Scientist: The target is the SH3b domain-containing protein from Pseudonocardiaceae.

Target: MALPSALRGTVAALAAAASLVGLSATAGATAQSGSGTINDPWQPTRAAHISCQSATLFANYSPTEGHRDPIATLYQGNYIGVRYITSNGYSADVFWHGTSQWGFLLRSCFTLN

Starting binder: QDIERLFPKSMSPEDKRELRRELRRLRRKFKRAGSLEEKREVVAEFKQLFERFPGFSKDEAVHLMWTVIDGQ

The two are predicted to dock like this:
Amino acid sequence: MALPSALRGTVAALAAAASLVGLSATAGATAQSGSGTINDPWQPTRAAHISCQSATLFANYSPTEGHRDPIATLYQGNYIGVRYITSNGYSADVFWHGTSQWGFLLRSCFTLN
Amino acid sequence: QDIERLFPKSMSPEDKRELRRELRRLRRKFKRAGSLEEKREVVAEFKQLFERFPGFSKDEAVHLMWTVIDGQ
Repeated sequence: MALPSALRGTVAALAAAASLVGLSATAGATAQSGSGTINDPWQPTRAAHISCQSATLFANYSPTEGHRDPIATLYQGNYIGVRYITSNGYSADVFWHGTSQWGFLLRSCFTLN
Repeated sequence: QDIERLFPKSMSPEDKRELRRELRRLRRKFKRAGSLEEKREVVAEFKQLFERFPGFSKDEAVHLMWTVIDGQ
């Protein structure tokens, strides 16, 4: 099939396959993979905690529209799992254990453990 | 987690139904894949799927893919 004339940045290969390298027979421990970028997310998630007094978890984020659709409020000390930090460094794709929801959170409001 | 909240706002009901069907199919394919190479191929299929539905930014597409794969 002929290649489309308009290539988009979404065709970049995700390094998600690298996240599975931890299937090696290491002594009972599963290695964490990834560098925490959109193309190489941490798998499993990297542990972190909220450092702001409060932080809003949003259902979605893009650089042009910003954070959208608040779904939870987290508070200082709450633990999260970080999948990746956005390319512009402003936000992160995280898991909130309290509601078992994925969403986006300000990078400046959490500290990696 | 309600993944439909992650779809572009302009998406028609028919496109939403098609996207949901395709996301379920690719999740199953990912879970059944037995090798790193097979999983990588499924990730590529997710990317091709998102290109058929305009309105996704890269962050939104990647977030949706992993949320589907990691979801219940």

Every structure and binding effect discussed here is a computed estimate, not a measurement, and only experiments could confirm it. The first variant is K9R. What does K9 do in the starting design?

Colleague: K9 sits in a binder loop and has no steady contact with the target. The mutation keeps the positive charge and adds some bulk. It is disfavored by the calculation, so the starting design remains the current lead. The variant has no reliable modelled pose, and the contacts don't explain the result.

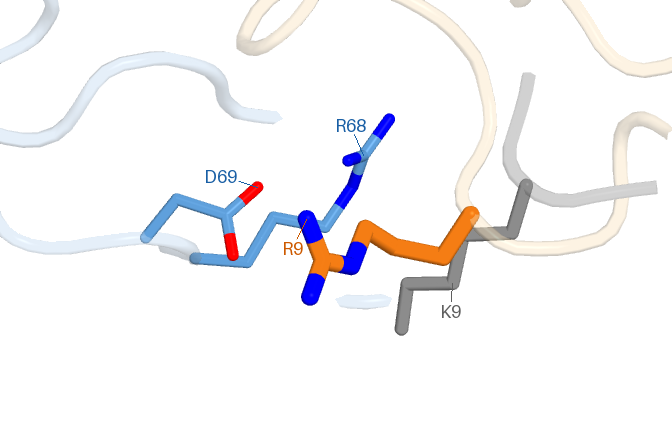
Close-up of K9R near target residues R68 and D69, with the old side chain gray, the new one orange and the target blue. Throughout, dashed lines are the polar contacts of just the one model drawn; the description keeps to bonds found in a majority of the models.

Scientist: Next, on the same lead, R40H/H63L/D70V. What is at stake?

Colleague: R40, in helix 3, touches nothing steadily. The other two are in helix 4. The H63 side chain hydrogen-bonds to the target's R83, D93 and the backbone of A59, and it packs against D93, W102 and F104. D70 forms a salt bridge with the target's R83 and packs on W102. The variant is predicted to bind far worse. Its pose can't be trusted in detail, but leucine and valine can't replace those polar and charged contacts, which probably contributes.

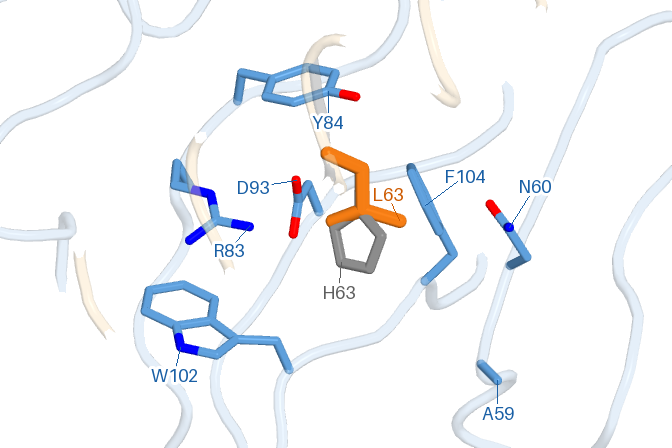
Close-up of H63L, laid onto the earlier design's pose, with target residues R83, D93, W102 and F104 among those drawn.

Scientist: The lead is unchanged, then. What about K9R/V43S/K58R?

Colleague: K9 is the loop lysine with no steady contact. V43, in helix 3, packs on the target's A16, and K58, in helix 4, packs on I38. Together the mutations come out behind in the prediction. There is no dependable pose to compare. K9R was already unfavorable alone, so neither V43S nor K58R can be blamed separately, though serine does offer A16 a less greasy surface than valine.

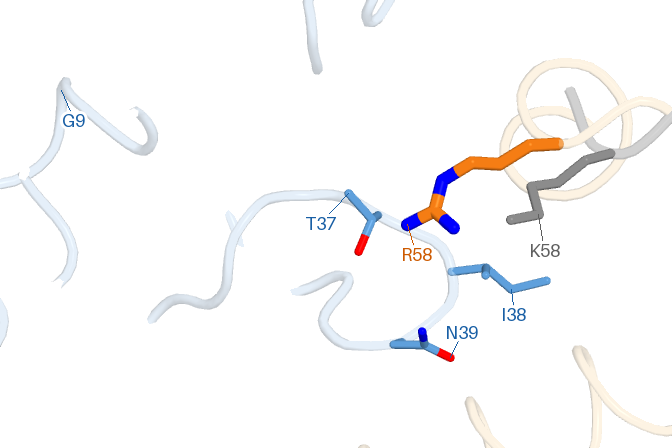
Close-up of K58R with target residues G9, T37, I38 and N39.

Scientist: Now H63E alone, still on the starting design.

Colleague: This isolates the histidine that bonds to the target's R83, D93 and A59 backbone and packs beside W102 and F104. Glutamate is strongly disfavored by the calculation. No confident new contacts can be read, but a likely problem is its negative charge close to the target's D93, which is also acidic.

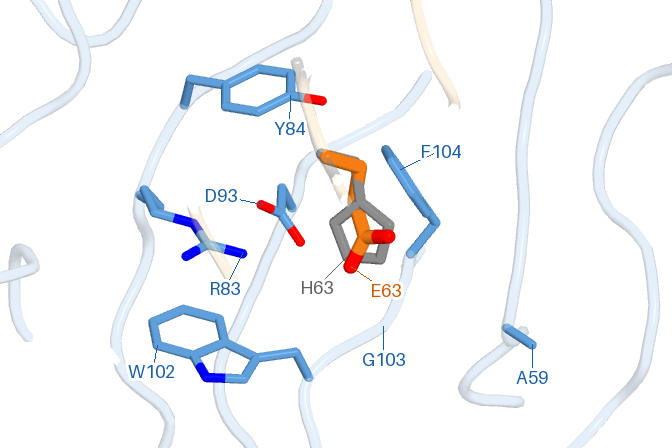
Close-up of H63E with target residues A59, R83, D93, W102 and F104 among those drawn.

Scientist: And Q1L, at the very start of the chain?

Colleague: Q1 is in a loop and makes no steady contact with the target. Even so, the variant is predicted to bind worse, and the lead stands. The model gives no firm pose for L1, and nothing in the contacts accounts for the drop.

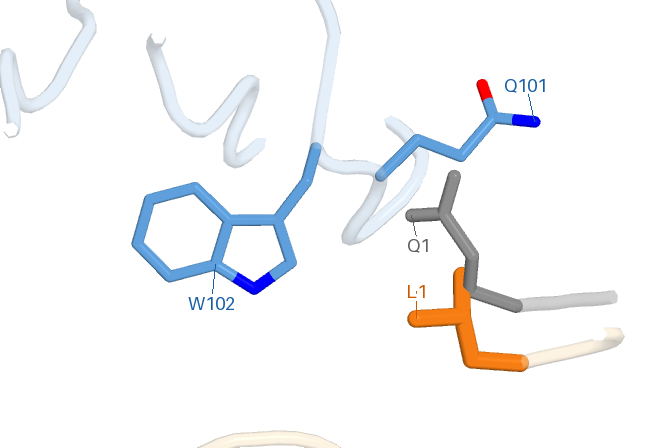
Close-up of Q1L with target residues Q101 and W102.

Scientist: Back to position 63, with H63W. Would another aromatic ring serve there?

Colleague: The histidine combines ring packing on the target's W102 and F104 with hydrogen bonds to R83, D93 and the A59 backbone. Tryptophan falls far behind in the prediction. The pose is too uncertain to show what W63 touches. Its larger size may be the trouble, and an aromatic ring alone doesn't seem to be enough.

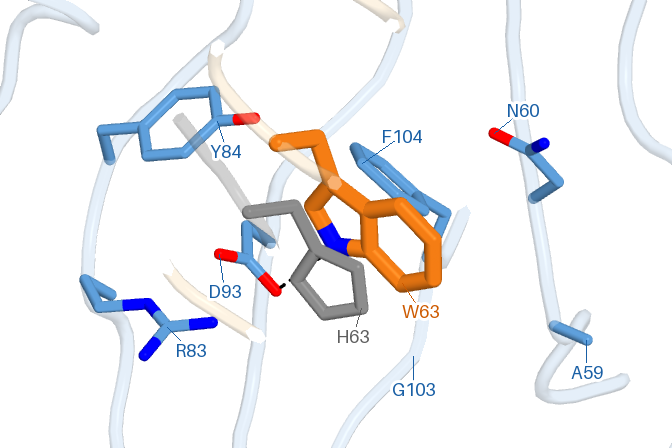
Close-up of H63W with target residues A59, N60, R83, D93 and F104 among those drawn.

Scientist: With the starting design still in front, consider K39Q/D59T/D70Y.

Colleague: K39, in helix 3, has no steady contact. In helix 4, D59 packs on the target's I38 and its backbone hydrogen-bonds to Y84, while D70 has its salt bridge with R83 and packs on W102. The calculation disfavors the combination. The new contacts are unresolved, but tyrosine has no negative charge to offer R83, a plausible part of the loss. The three effects can't be separated.

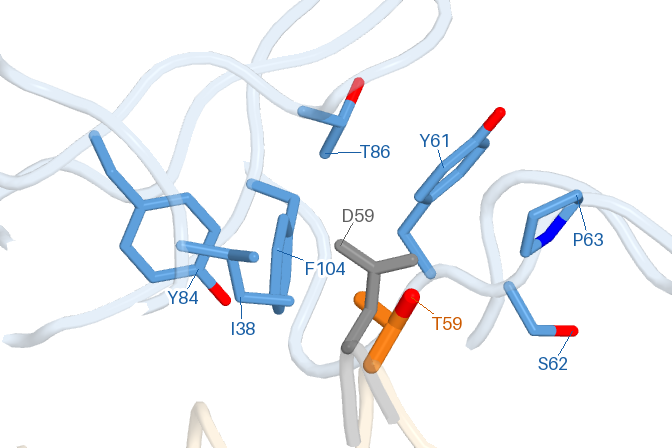
Close-up of D59T with target residues I38, Y61, Y84, T86 and F104 among those drawn.

Scientist: Next is K47P, in helix 3.

Colleague: K47 packs on the target's A12. Proline there is predicted to bind worse, leaving the lead as it was. No trustworthy contacts emerge for P47. Proline generally disrupts helices, so the likely harm is to the binder's own shape.

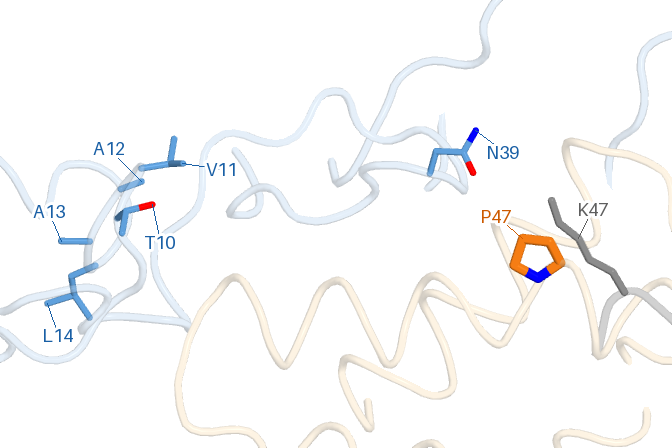
Close-up of K47P with target residues V11, A12, A13 and L14 among those drawn.

Scientist: Then K39H/R40E/E51S, all in helix 3.

Colleague: K39 and R40 have no steady contact, and E51 only grazes the target's V11. The variant nonetheless comes out far behind in the prediction. With so little contact at the outset and no clear pose afterward, the interface offers no explanation.

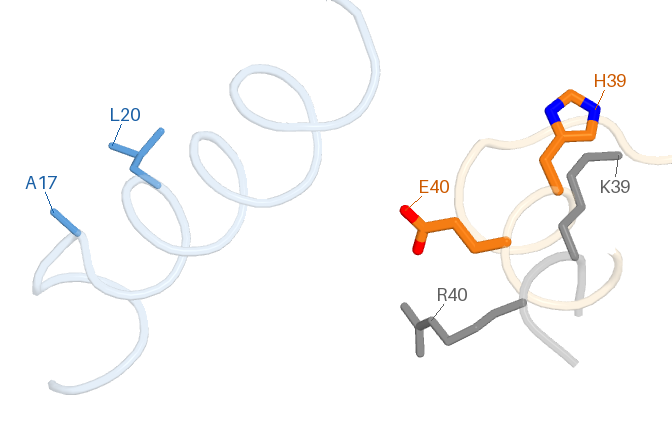
Close-up of K39H and R40E with target residues A17 and L20.

Scientist: L36E/H63F/T67I, again on the starting design?

Colleague: L36, in helix 3, touches nothing steadily. H63 holds its bonds to the target's R83, D93 and the A59 backbone, and T67, one helical turn along, hydrogen-bonds to R83 and packs on W102. This variant is heavily disfavored by the calculation. Its contacts can't be read with confidence. Phenylalanine keeps a ring but loses histidine's hydrogen bonding, and isoleucine loses threonine's, so lost polarity is a reasonable suspect for the group.

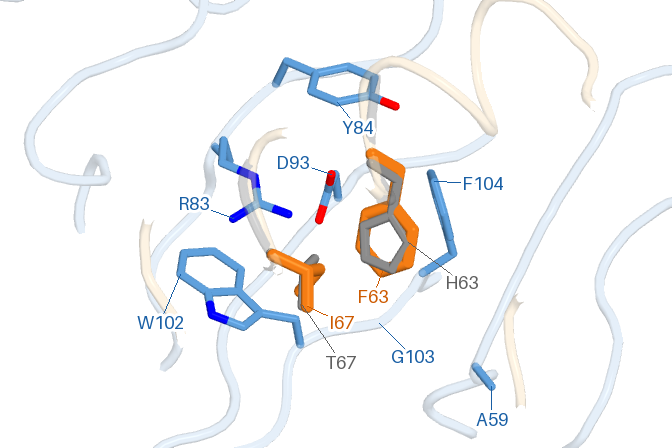
Close-up of H63F and T67I, laid onto the earlier design's pose, with target residues A59, R83, D93 and W102 among those drawn.

Scientist: What happens with W66V?

Colleague: W66, in helix 4, packs on the target's P41, Q43 and R83. Valine there is predicted to bind much worse, so the starting design is still the current lead. The pose is unclear, but valine is far smaller and probably can't cover the same surface.

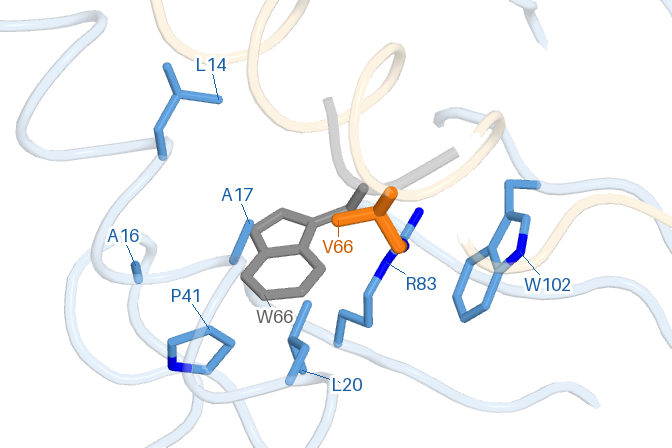
Close-up of W66V with target residues L14, A17, L20, P41 and R83 among those drawn.

Scientist: Now K47Q/K58E/E60Q.

Colleague: K47 packs on the target's A12 and K58 on I38. E60 packs on N60 and has a salt bridge with R68, but it also sits close to the target's E65, a like charge. The variant comes out far ahead in the prediction, and all three mutations carry forward as the current lead. The pose shifts. Q47 now packs on A13. E58 packs on V11 and I38 and hydrogen-bonds to S87. Q60 hydrogen-bonds to N60 and E65 and packs on S62. The backbones of binder R5 and F7 also gain hydrogen bonds to the target's N60, and F7's to R68. Removing the E60–E65 repulsion probably helps, but no single mutation can take the credit.

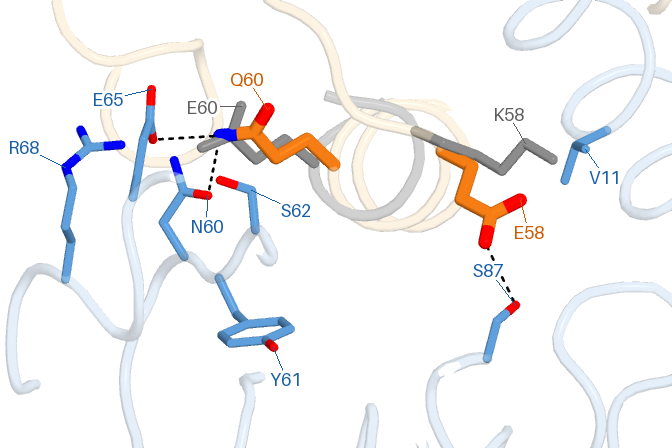
Close-up of K58E and E60Q with target residues V11, N60, S62, E65 and S87 among those drawn.

Scientist: On that new lead, L36N?

Colleague: L36 has no steady target contact. The prediction is essentially level, so the mutation isn't adopted. N36 makes no steady contact either, which fits.

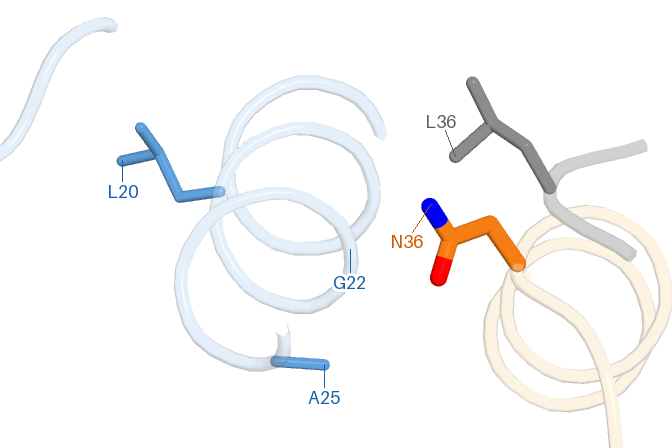
Close-up of L36N with target residues L20, G22 and A25.

Scientist: And L36F/K39R/Q47H?

Colleague: L36 and K39 lack steady contacts, while Q47 packs on the target's A13. The calculation strongly disfavors this variant. The pose shifts again: F36 packs on L20 and A25, H47 packs on V11, L14 and A15, and E58 loses its packing on I38. More contacts at the mutated positions don't bring a better prediction, and the contact list doesn't settle why.

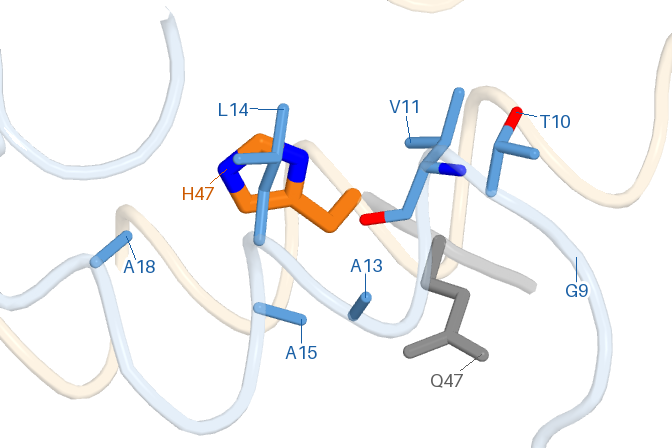
Close-up of Q47H with target residues V11, A13, L14 and A15 among those drawn.

Scientist: So the Q47/E58/Q60 design still leads. What about R52F?

Colleague: R52, in helix 3, has no steady contact with the target. Phenylalanine there is predicted to bind far worse. F52 touches nothing steadily either, though K39 now packs on the target's V21. These contacts don't explain so large a drop.

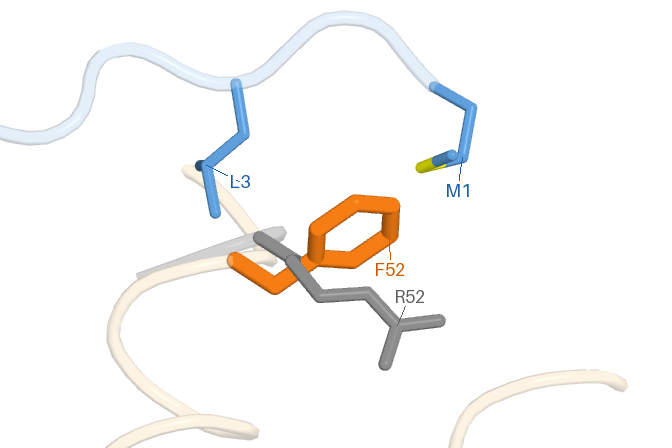
Close-up of R52F with target residues M1 and L3.

Scientist: Next, E51K/F53L/E58M.

Colleague: E51 packs on the target's G9, and its backbone hydrogen-bonds to R8. F53, in a loop, makes only slight contact with R8. E58 packs on V11 and I38 and hydrogen-bonds to S87. Together the mutations land far behind in the prediction. K51 and L53 have no steady contacts, and M58 packs on A12 and I38 without the bond to S87. A positive lysine near the target's positive R8 may also hurt, but the shares can't be divided.

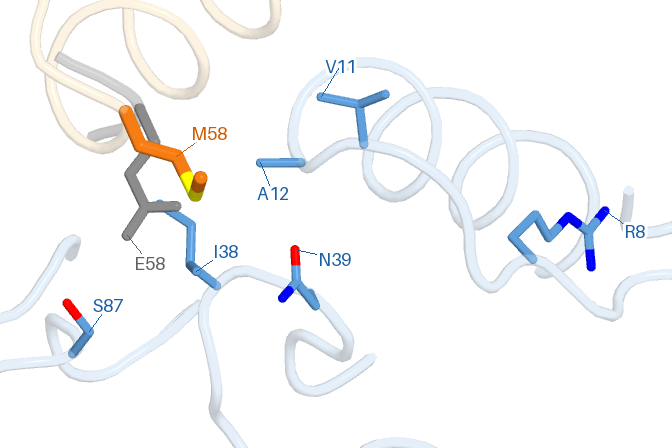
Close-up of E58M with target residues V11, A12, I38 and S87 among those drawn.

Scientist: Then K16R/K39R/D70E on the same lead.

Colleague: K16, in helix 2, and K39 have no steady contact, and D70 has a salt bridge with the target's R83. The variant is favored by the calculation and becomes the current lead. R16 still touches nothing, R39 just reaches G22, and E70 keeps the salt bridge. Elsewhere, V43 gains packing on L14, Q47 on V11 and W66 on A17. Each mutation preserves charge, which may be why the existing contacts survive, but the source of the gain isn't isolated.

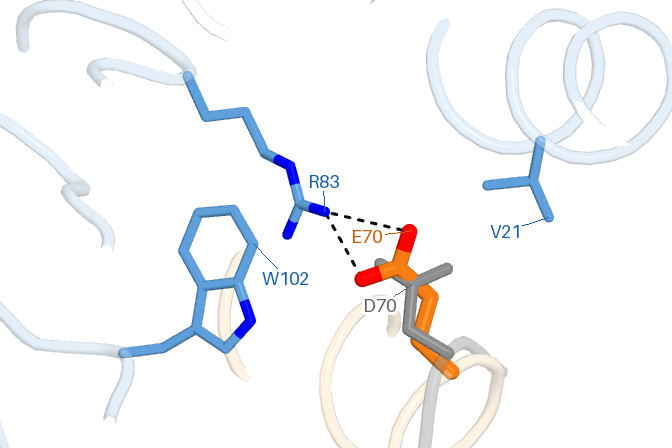
Close-up of D70E with target residues V21, R83 and W102.

Scientist: L36N once more, now on this lead?

Colleague: Here L36 lightly brushes the target's S19 and G22. The mutation again makes next to no difference in the prediction, and the lead keeps its leucine. N36 packs on G22, exchanging one small contact for another.

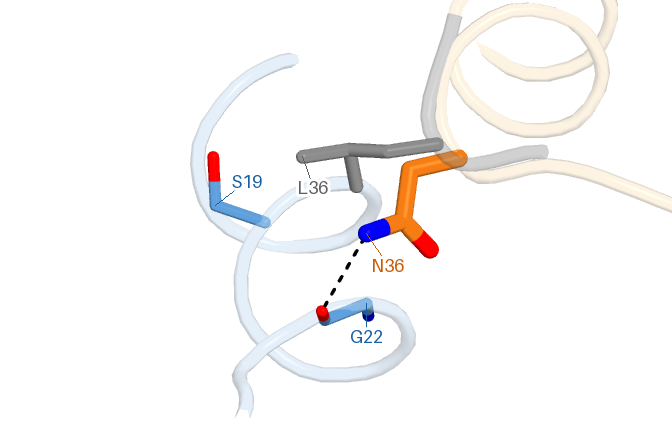
Close-up of L36N with target residues S19 and G22.

Scientist: And W66I?

Colleague: In this shifted pose, W66 packs on the target's A17, V21 and R83. Isoleucine is predicted to bind better and is carried forward. I66 keeps those contacts and adds L20, while binder residues F30, L36 and R39 all gain packing on L23. Some contacts go: V43 to L14, V62 to Y84 and the D59 backbone bond to Y84. A compact greasy side chain probably suits this small, apolar patch. W66V failed in the earlier pose, where the neighbors were different, so the two results needn't conflict.

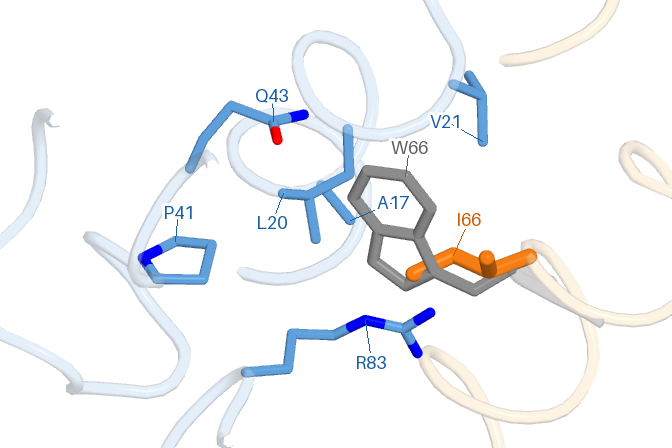
Close-up of W66I with target residues A17, L20, V21 and R83 among those drawn.

Scientist: Which design finishes as the overall best?

Colleague: The one carrying K16R/K39R/K47Q/K58E/E60Q/W66I/D70E, predicted to bind far better than the start.

Final binder: QDIERLFPKSMSPEDRRELRRELRRLRRKFKRAGSLEERREVVAEFQQLFERFPGFSEDQAVHLMITVIEGQ

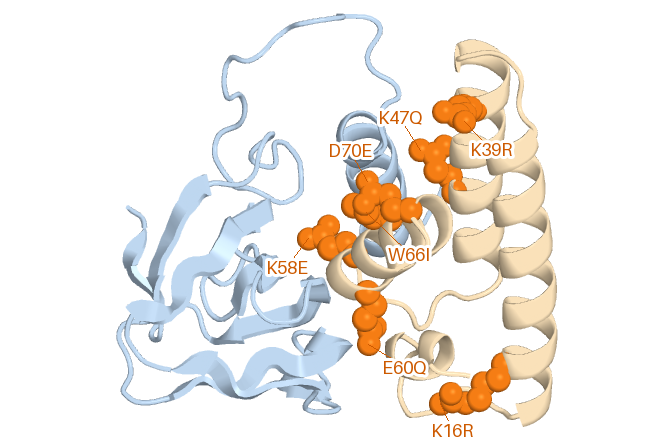
The whole final complex, with the target pale blue, the binder pale orange and the side chains that differ from the start as orange spheres.

Scientist: What does this target want from a binder, then?

Colleague: The predictions favor a helix 4 that matches a mixed surface. Position 63 is the clearest case: keep histidine, which in the final model bonds to the target's D93 and packs on W102 and F104. Leucine, glutamate, tryptophan and phenylalanine all fare far worse there, though leucine and phenylalanine were tried only in combinations.

At position 60, a neutral polar side chain such as glutamine suits the target's N60 and E65, so avoid adding negative charge there. An acid at 58 appears in every improved design, but its own effect is untested. At 70, keep an acid: valine and tyrosine both appear in losing combinations. Its salt bridge with R83 isn't among the final contacts, however, so its role there is less certain.

Position 66 wants an apolar side chain fitted to A17, L20 and V21, with isoleucine favored in the final pose. In helix 3, glutamine at 47 reaches V11 and L14, while proline is best avoided. Position 36 tolerates asparagine in the two earlier leads, but that swap is untested now that L36 packs on L23.

Finally, a residue without target contacts isn't automatically free to change. Q1L, K9R and R52F are all predicted to weaken binding, for reasons the contacts don't reveal.